Engineer: The target is a jacalin-type lectin domain-containing protein from Peronospora, possibly just one domain of it. Its site is mostly strands and loops, and we start from an 87-residue minibinder.

Target: MLRLFVAALALIAGRVAASKNHTKVGRLFGGNTGRPFSDMDFVLRGQTVTSIKIRYGERVDGVGLGITQSSGKYEEMYHGGNTGNEHVWSLSQHEIITAIECHWRVKDGEIRIFYIEFMTSDRSISGGIPTRNIGSETAPSGHRLGGLYGTSGAGLNSVGAIWTRLE

Starting binder: DDDDDNALDVFVLVDEDEDDGSASVYALVRSGDDEDTPFTQIFIDIDGASETDGDSPYTATLTEDGDTLTFTISNDTTTATFTFELD

The two are predicted to dock like this:
């Protein structure tokens, strides 16, 4: 009885990109199992992405964006597990992320992300091992990557962009 | 618990088109709380058009009344309702 009430009500994780609606939800790449995650609450705060973290080995174990508030406070929105090797890239002051590319495949009966690439205004940043199942998306006009959503567990199962307006 | 077999695990993102004020919902829905159970992906807009990634055991509606957007999602026994305030 208690668990049913919690499950029915607590499974509602409605987060709304409704105020001014400066965001666009991108396509989800990969599988559809695992625990859902979303950076939307941070994107709606209008914060600037200042770093990319990817943990990978033979697959993408996890991915995260770092944000720095105007106060200088730093937060990391990391999703996935703690295996694989950690790689972190700091973005320069005006560097924005303009595209995402994801590769997936079946492993142990489940679809998982094996490769992720971020295109910035200056460079390409990537991790993992390319596969033949490829999806990519470019930021809508006037937008940049503000956050991610998807599903994760021990690794990254699926991922999509949350695009946010430049100004 | 037997009741948990019909619980809904729902994840909802709302997207509002700034240019014409239309709204849509992107949802991941599964029955039960097992992380290995696949989500069904559901897209529905305010005009009632909906898309899923295959045959869906769920019924979804999206309605607007004034500044209030209401999304419902149900299986045979359980309904989840999400209410959002628009600008």
């Amino acid at each position: 009885m208690l668990r049913l009430f919690v499950a029915a009500l607590a499974l509602i994780a409605g987060r709304v990109a409704a105020s001014k609606n400066h965001t666009k939800v991108g396509r989800l790449f990969g599988g559809n199992t695992g625990r859902p995650f979303s950076d939307m609450d941070f994107v709606l705060r209008g914060q600037t992405v200042t770093s990319i973290k990817i943990r990978y080995g033979e697959r993408v174990d996890g991915v995260g964006l770092g944000i720095t508030q105007s106060s200088g406070k730093y937060e990391e929105m990391y999703h996935g597990g703690n295996t694989g090797n950690e790689h972190v890239w700091s973005l320069s002051q005006h560097e924005i992320i303009t595209a995402i590319e994801c590769h997936w495949r079946v492993k142990d009966g489940e679809i998982r992300i094996f490769y992720i690439e971020f295109m910035t205004s200056d460079r390409s940043i990537s991790g993992g091992i390319p596969t033949r199942n490829i999806g990519s998306e470019t930021a809508p006009s006037g937008h940049r990557l503000g956050g991610l959503y998807g599903t994760s567990g021990a690794g990254l199962n699926s991922v999509g962009a949350i695009w946010t307006r430049l100004e | 618990d037997d009741d948990d077999d019909n619980a809904l695990d729902v994840f909802v993102l709302v997207d509002e088109d700034e240019d014409d004020g239309s709204a849509s919902v992107y949802a991941l829905v599964r029955s039960g709380d097992d992380e290995d159970t696949p989500f069904t992906q559901i897209f529905i807009d305010i005009d009632g058009a909906s898309e899923t990634d295959g045959d869906s055991p769920y019924t979804a509606t999206l309605t607007e009344d004034g500044d209030t957007l209401t999304f419902t999602i149900s299986n045979d026994t359980t309904t989840a309702t999400f209410t959002f305030e628009l600008d």

How do they meet?

Analyst: Every structure and binding outcome here comes from computer models, with nothing measured. The binder's first strand lays Phe11 against target Pro36, Phe37 and Ser38, and Leu13 against target Val25, Met40 and Tyr149. A binder loop carrying Glu35 and Phe39 follows the target from Asn32 to Pro36.

Engineer: Would the binder bind better or worse after A7L/E35R?

Analyst: Far worse, the prediction says, with no reliable placement. Binder Ala7 has no lasting contact, but Glu35 forms a salt bridge with target Arg35. Arginine there would turn attraction into repulsion, a plausible cause, though A7L may contribute.

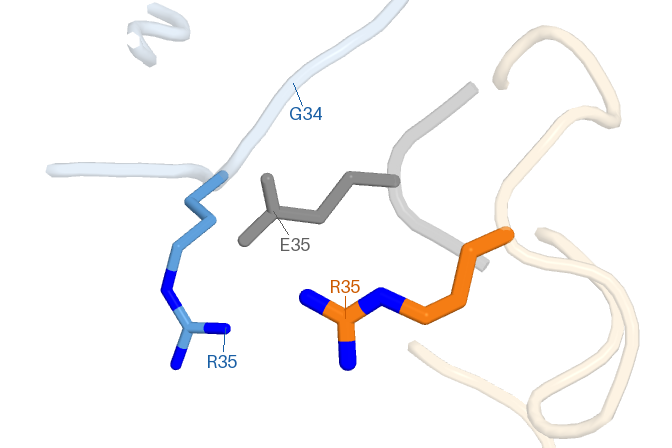
E35R laid onto the earlier pose near target Gly34 and Arg35, with the old side chain gray, the new one orange and target residues blue. Only one of the repeated predictions is pictured each time, with dashes for its possible hydrogen bonds; the discussion ignores those that don't recur across predictions.

Engineer: Which direction does binding move with D4Y/F39H?

Analyst: Downward in the model, and the pose shifts. Binder Asp4 only grazes target Arg3, and tyrosine makes no lasting contact. At binder position 39, histidine hydrogen-bonds to target Asn32 and stays against Pro36, but loses phenylalanine's packing on Asn32 and Thr151. The smaller, more polar ring may cover this patch less well.

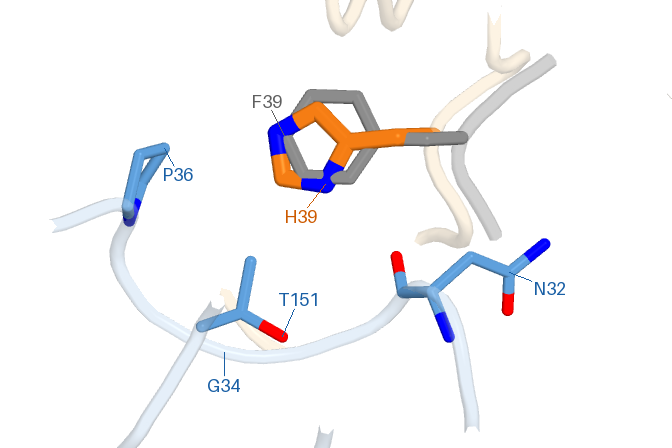
F39H beside target Asn32, Gly34, Pro36 and Thr151.

Engineer: How does V14Q/F82M change affinity?

Analyst: It is predicted to lower it. Neither original residue holds steady contact, nor does the methionine, while binder Gln14 merely brushes target Ser19, Val25 and Met40. The binder shifts and its Glu18 loses a salt bridge to target Arg165. The contacts don't show which substitution is responsible.

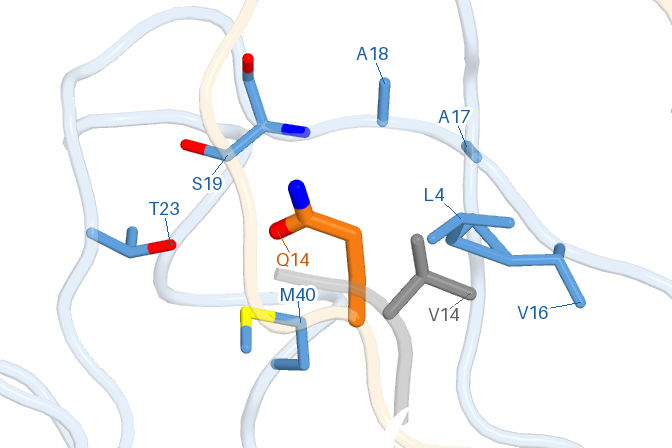
V14Q with target Ala17, Ser19, Thr23 and Met40.

Engineer: Does F11L/D15E make this a weaker binder?

Analyst: Not weaker; predicted stronger, in fact, so this mutant becomes the running best. As the pose adjusts, binder Leu11 keeps target Pro36 and trades Phe37 and Ser38 for Arg15. Binder Glu15 rests against target Lys24 and hydrogen-bonds to the backbone of Val25, both of which aspartate only skimmed. Glutamate's extra reach may help, though the substitutions aren't separated.

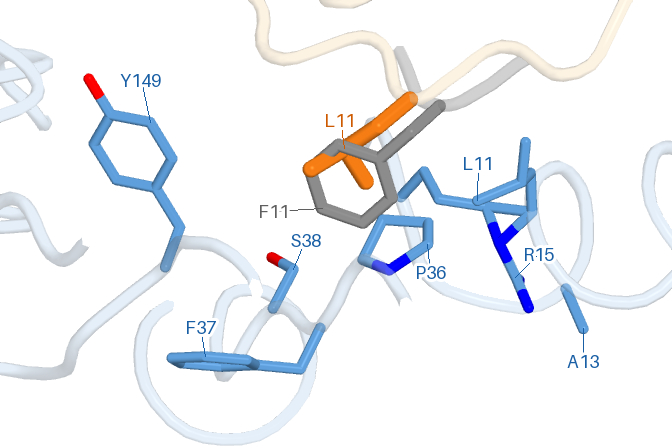
F11L among target Arg15, Pro36, Phe37 and Ser38.

Engineer: Characterise the binding outcome of T37N/F39E.

Analyst: Severely impaired predicted binding, with no trustworthy pose. Binder Thr37 only skirts target Asn32 and Thr33, whereas Phe39 sits against target Pro36 and Thr151. Replacing that ring with a carboxylate probably sacrifices packing and puts a charge where it is poorly hydrated.

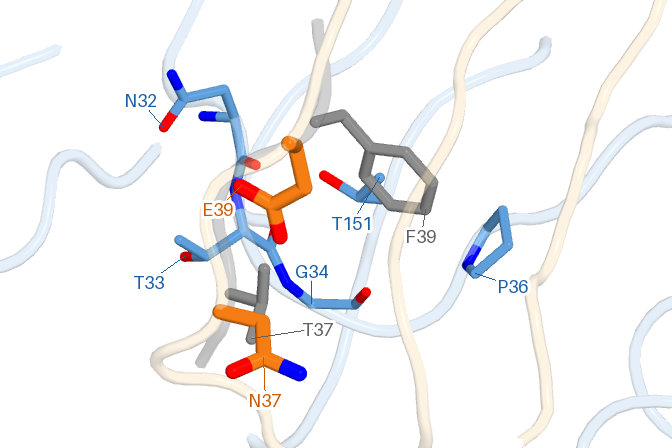
F39E and T37N laid onto the earlier pose near target Asn32, Thr33, Pro36 and Thr151.

Engineer: Better or worse after D4K/L11Y/E35Y?

Analyst: Much worse, apparently: the model finds no dependable pose. Binder Asp4 has no contact to lose. Tyrosine at binder position 11 adds bulk and a hydroxyl beside target Arg15 and Pro36, and at 35 it removes the charge paired with target Arg35. Either could matter.

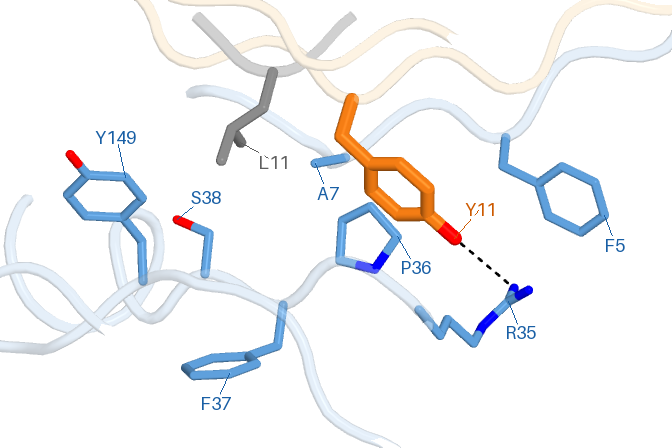
L11Y near target Pro36, Phe37, Ser38 and Tyr149.

Engineer: Which way does binding move with V14L/E16V?

Analyst: Upward, as modelled, and both substitutions join the running best. Light touches give way to strand pairing as the pose shifts. Binder Leu14 forms backbone hydrogen bonds with target Ala17 and Ser19 and rests on Ala18, while binder Val16 pairs with target Ser19 and Asn21. Further along, binder Leu8 pairs with target Leu11 and Ala13. Since these are backbone bonds, the side chains probably help indirectly, for instance through valine's preference for strands.

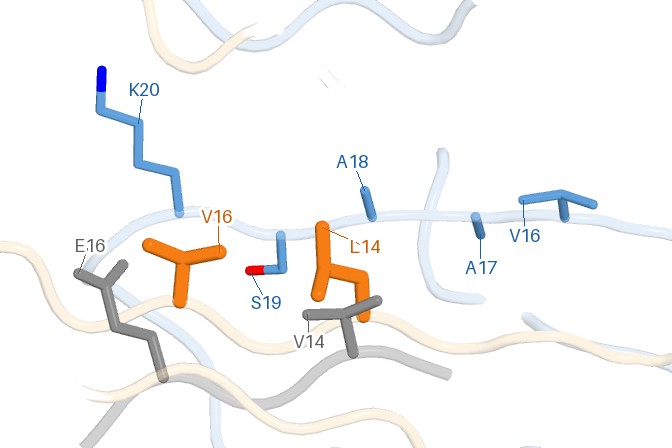
V14L and E16V along target Val16, Ala17, Ala18, Ser19 and Lys20.

Engineer: What does E18K/P38A do to affinity?

Analyst: It lowers predicted affinity. Binder Glu18 has a salt bridge to target Lys20 and hydrogen bonds to Asn21. Lysine loses these, plausibly through repulsion, and only grazes target His22. Binder Ala38 also gives up proline's packing on target Thr33, and some strand pairing disappears.

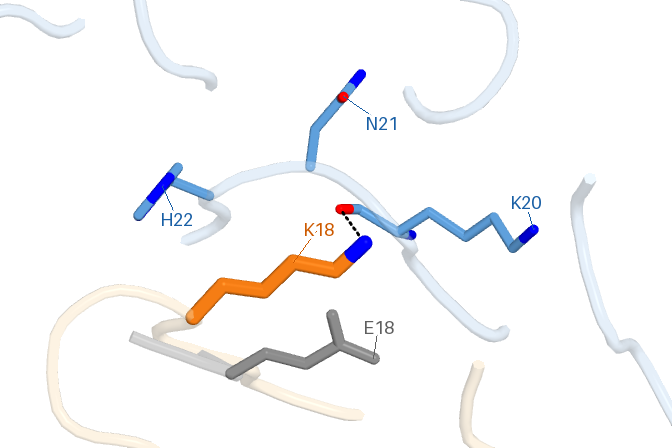
E18K beside target Lys20, Asn21 and His22.

Engineer: Might D9K/D36Y weaken binding?

Analyst: Yes, a far weaker binder is predicted, without a credible pose. Binder Asp9 lightly touches target Ala13, Gly14 and Pro36, and binder Asp36 lies near the like-charged target Glu110. Removing that repulsion might seem helpful, so these contacts don't explain the result.

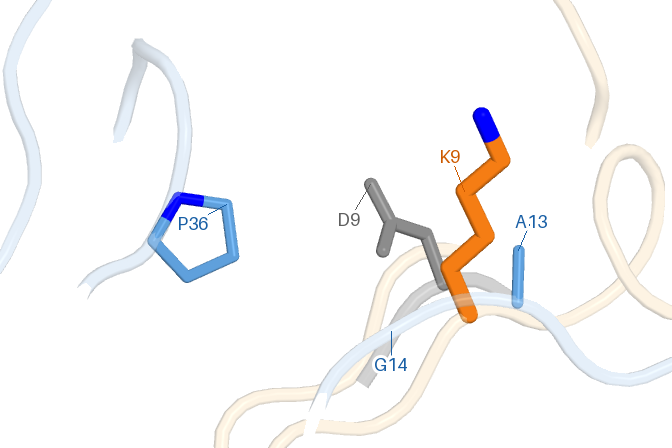
D9K laid onto the earlier pose near target Ala13, Gly14 and Pro36.

Engineer: Characterise the outcome of L8N/L11E.

Analyst: Strongly impaired binding in the model. Binder Asn8 keeps its backbone bond to target Ala13 but loses the one to target Leu11. Binder Glu11 retains target Pro36 but loses Arg15, despite their opposite charges. The binder's Glu35 also loses its salt bridge. Both substituted positions seem to prefer hydrophobic side chains.

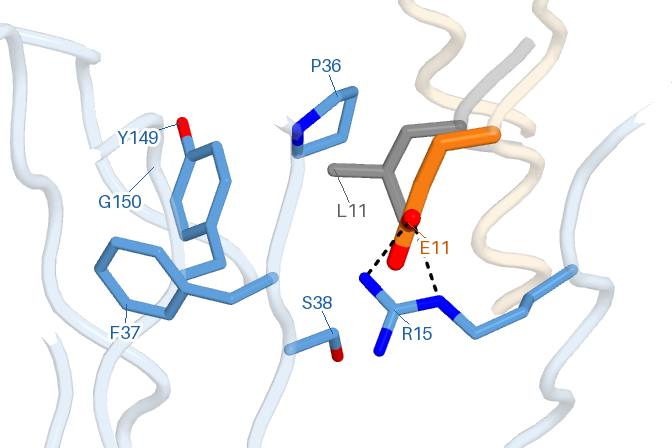
L11E among target Arg15, Pro36, Ser38 and Tyr149.

Engineer: Would it bind better or worse with F39H/D87F?

Analyst: Worse, the model suggests. Binder His39 hydrogen-bonds to target Asn32 but lacks phenylalanine's packing on Pro36 and Thr151. Binder Phe87 loses aspartate's backbone bond to target Met1, and the pose shifts. This echoes the earlier histidine mutant, though neither isolates F39H.

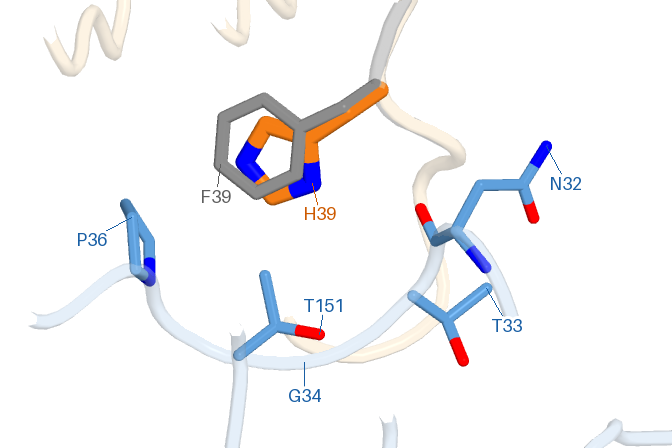
F39H with target Asn32, Thr33, Pro36 and Thr151.

Engineer: Which direction does binding take with D9M/D19Y?

Analyst: Sharply downward, by prediction. Binder Met9 loses aspartate's faint contacts, and Tyr19 swaps a graze of target Asn21 for one of Arg165. The binder shifts, its Leu8 unpairs from target Leu11, and its Thr83 leaves target Phe5. The damage may therefore lie in how the strands sit.

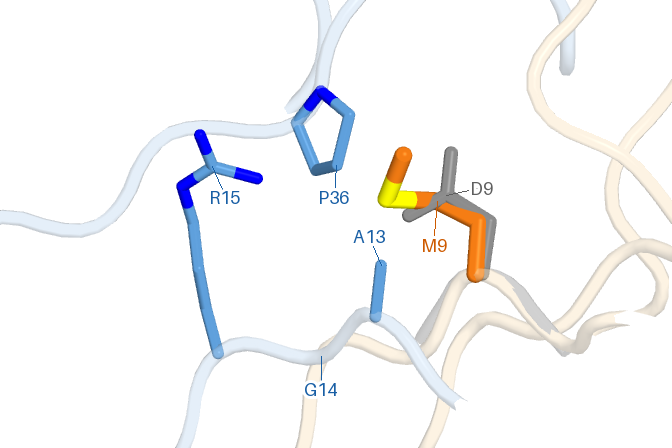
D9M near target Ala13, Gly14, Arg15 and Pro36.

Engineer: How does D9R/T63E change affinity?

Analyst: The model lowers it. Binder position 63 stays out of contact. Binder Arg9 brushes target Leu11, Ile12 and Ala13, while neighbouring Leu8 loses its backbone pairing. A long side chain at 9 may unsettle this end of the strand.

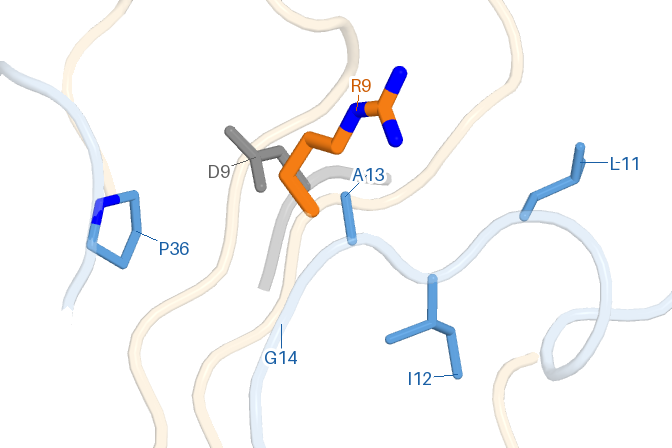
D9R beside target Leu11, Ile12, Ala13 and Gly14.

Engineer: Could you tell me whether Y26H/D36S/T63E makes a weaker binder?

Analyst: It is predicted stronger, and becomes the running best. Binder His26 rests on target Val25 as tyrosine did, and Glu63 makes no steady contact. Binder Ser36 removes the negative charge near target Glu110, a plausible but unisolated benefit. Since the mutant with tyrosine at 36 fared poorly, small size may matter too.

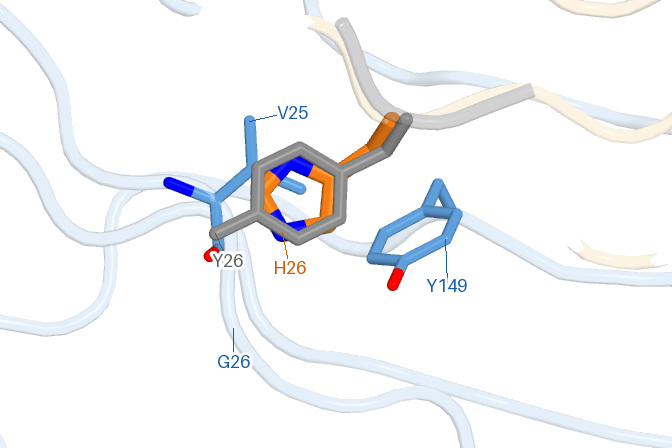
Y26H beside target Val25, Gly26 and Tyr149.

Engineer: Characterise the outcome of D9T/A49P/Y58F.

Analyst: Essentially unchanged predicted binding, so the running best stands. Binder Thr9 packs against target Pro36, which aspartate only grazed, and binder positions 49 and 58 stay out of contact. Position 9 apparently tolerates a short, uncharged residue.

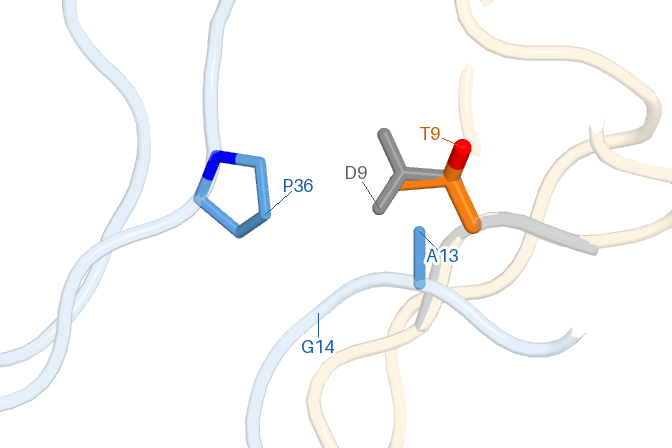
D9T near target Ala13, Gly14 and Pro36.

Engineer: Which design is best overall?

Analyst: The one carrying F11L/V14L/D15E/E16V/Y26H/D36S/T63E. It is predicted to bind far better than the start, with a confidently modelled interface.

Final binder: DDDDDNALDVLVLLEVDEDDGSASVHALVRSGDDESTPFTQIFIDIDGASETDGDSPYTATLEEDGDTLTFTISNDTTTATFTFELD

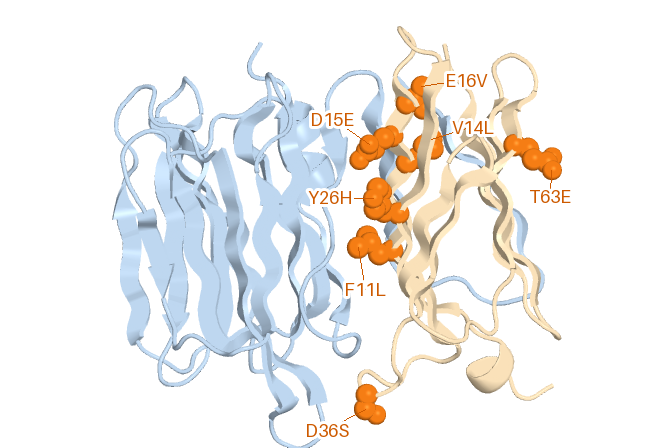
The final complex, with the target pale blue, the binder pale orange and side chains differing from the start as orange spheres.

Engineer: What does this target want from a binder?

Analyst: The predictions favor extended backbone pairing. Binder residues 8 to 16 run along target Leu11 to Asn21, and binder residues 79 to 85 pair with target Arg3 to Leu9. They favor hydrophobic side chains at binder positions 8, 11, 13, 14 and 16, with Phe82 and Phe84 covering target Leu4 and Val16, and phenylalanine at 39 against target Pro36 and Thr151.

Acidic binder residues suit positions 15, 17 and 18, near target Lys20 and Lys24, and Glu35 looks worth keeping beside target Arg35, although the final model lacks that salt bridge. A small neutral residue suits binder position 36. The predictions disfavor positive charge at binder 18 or 35, long side chains at 9, tyrosine or glutamate at 11, and polar replacements at 39. Every mutant combines substitutions, so each preference remains an inference.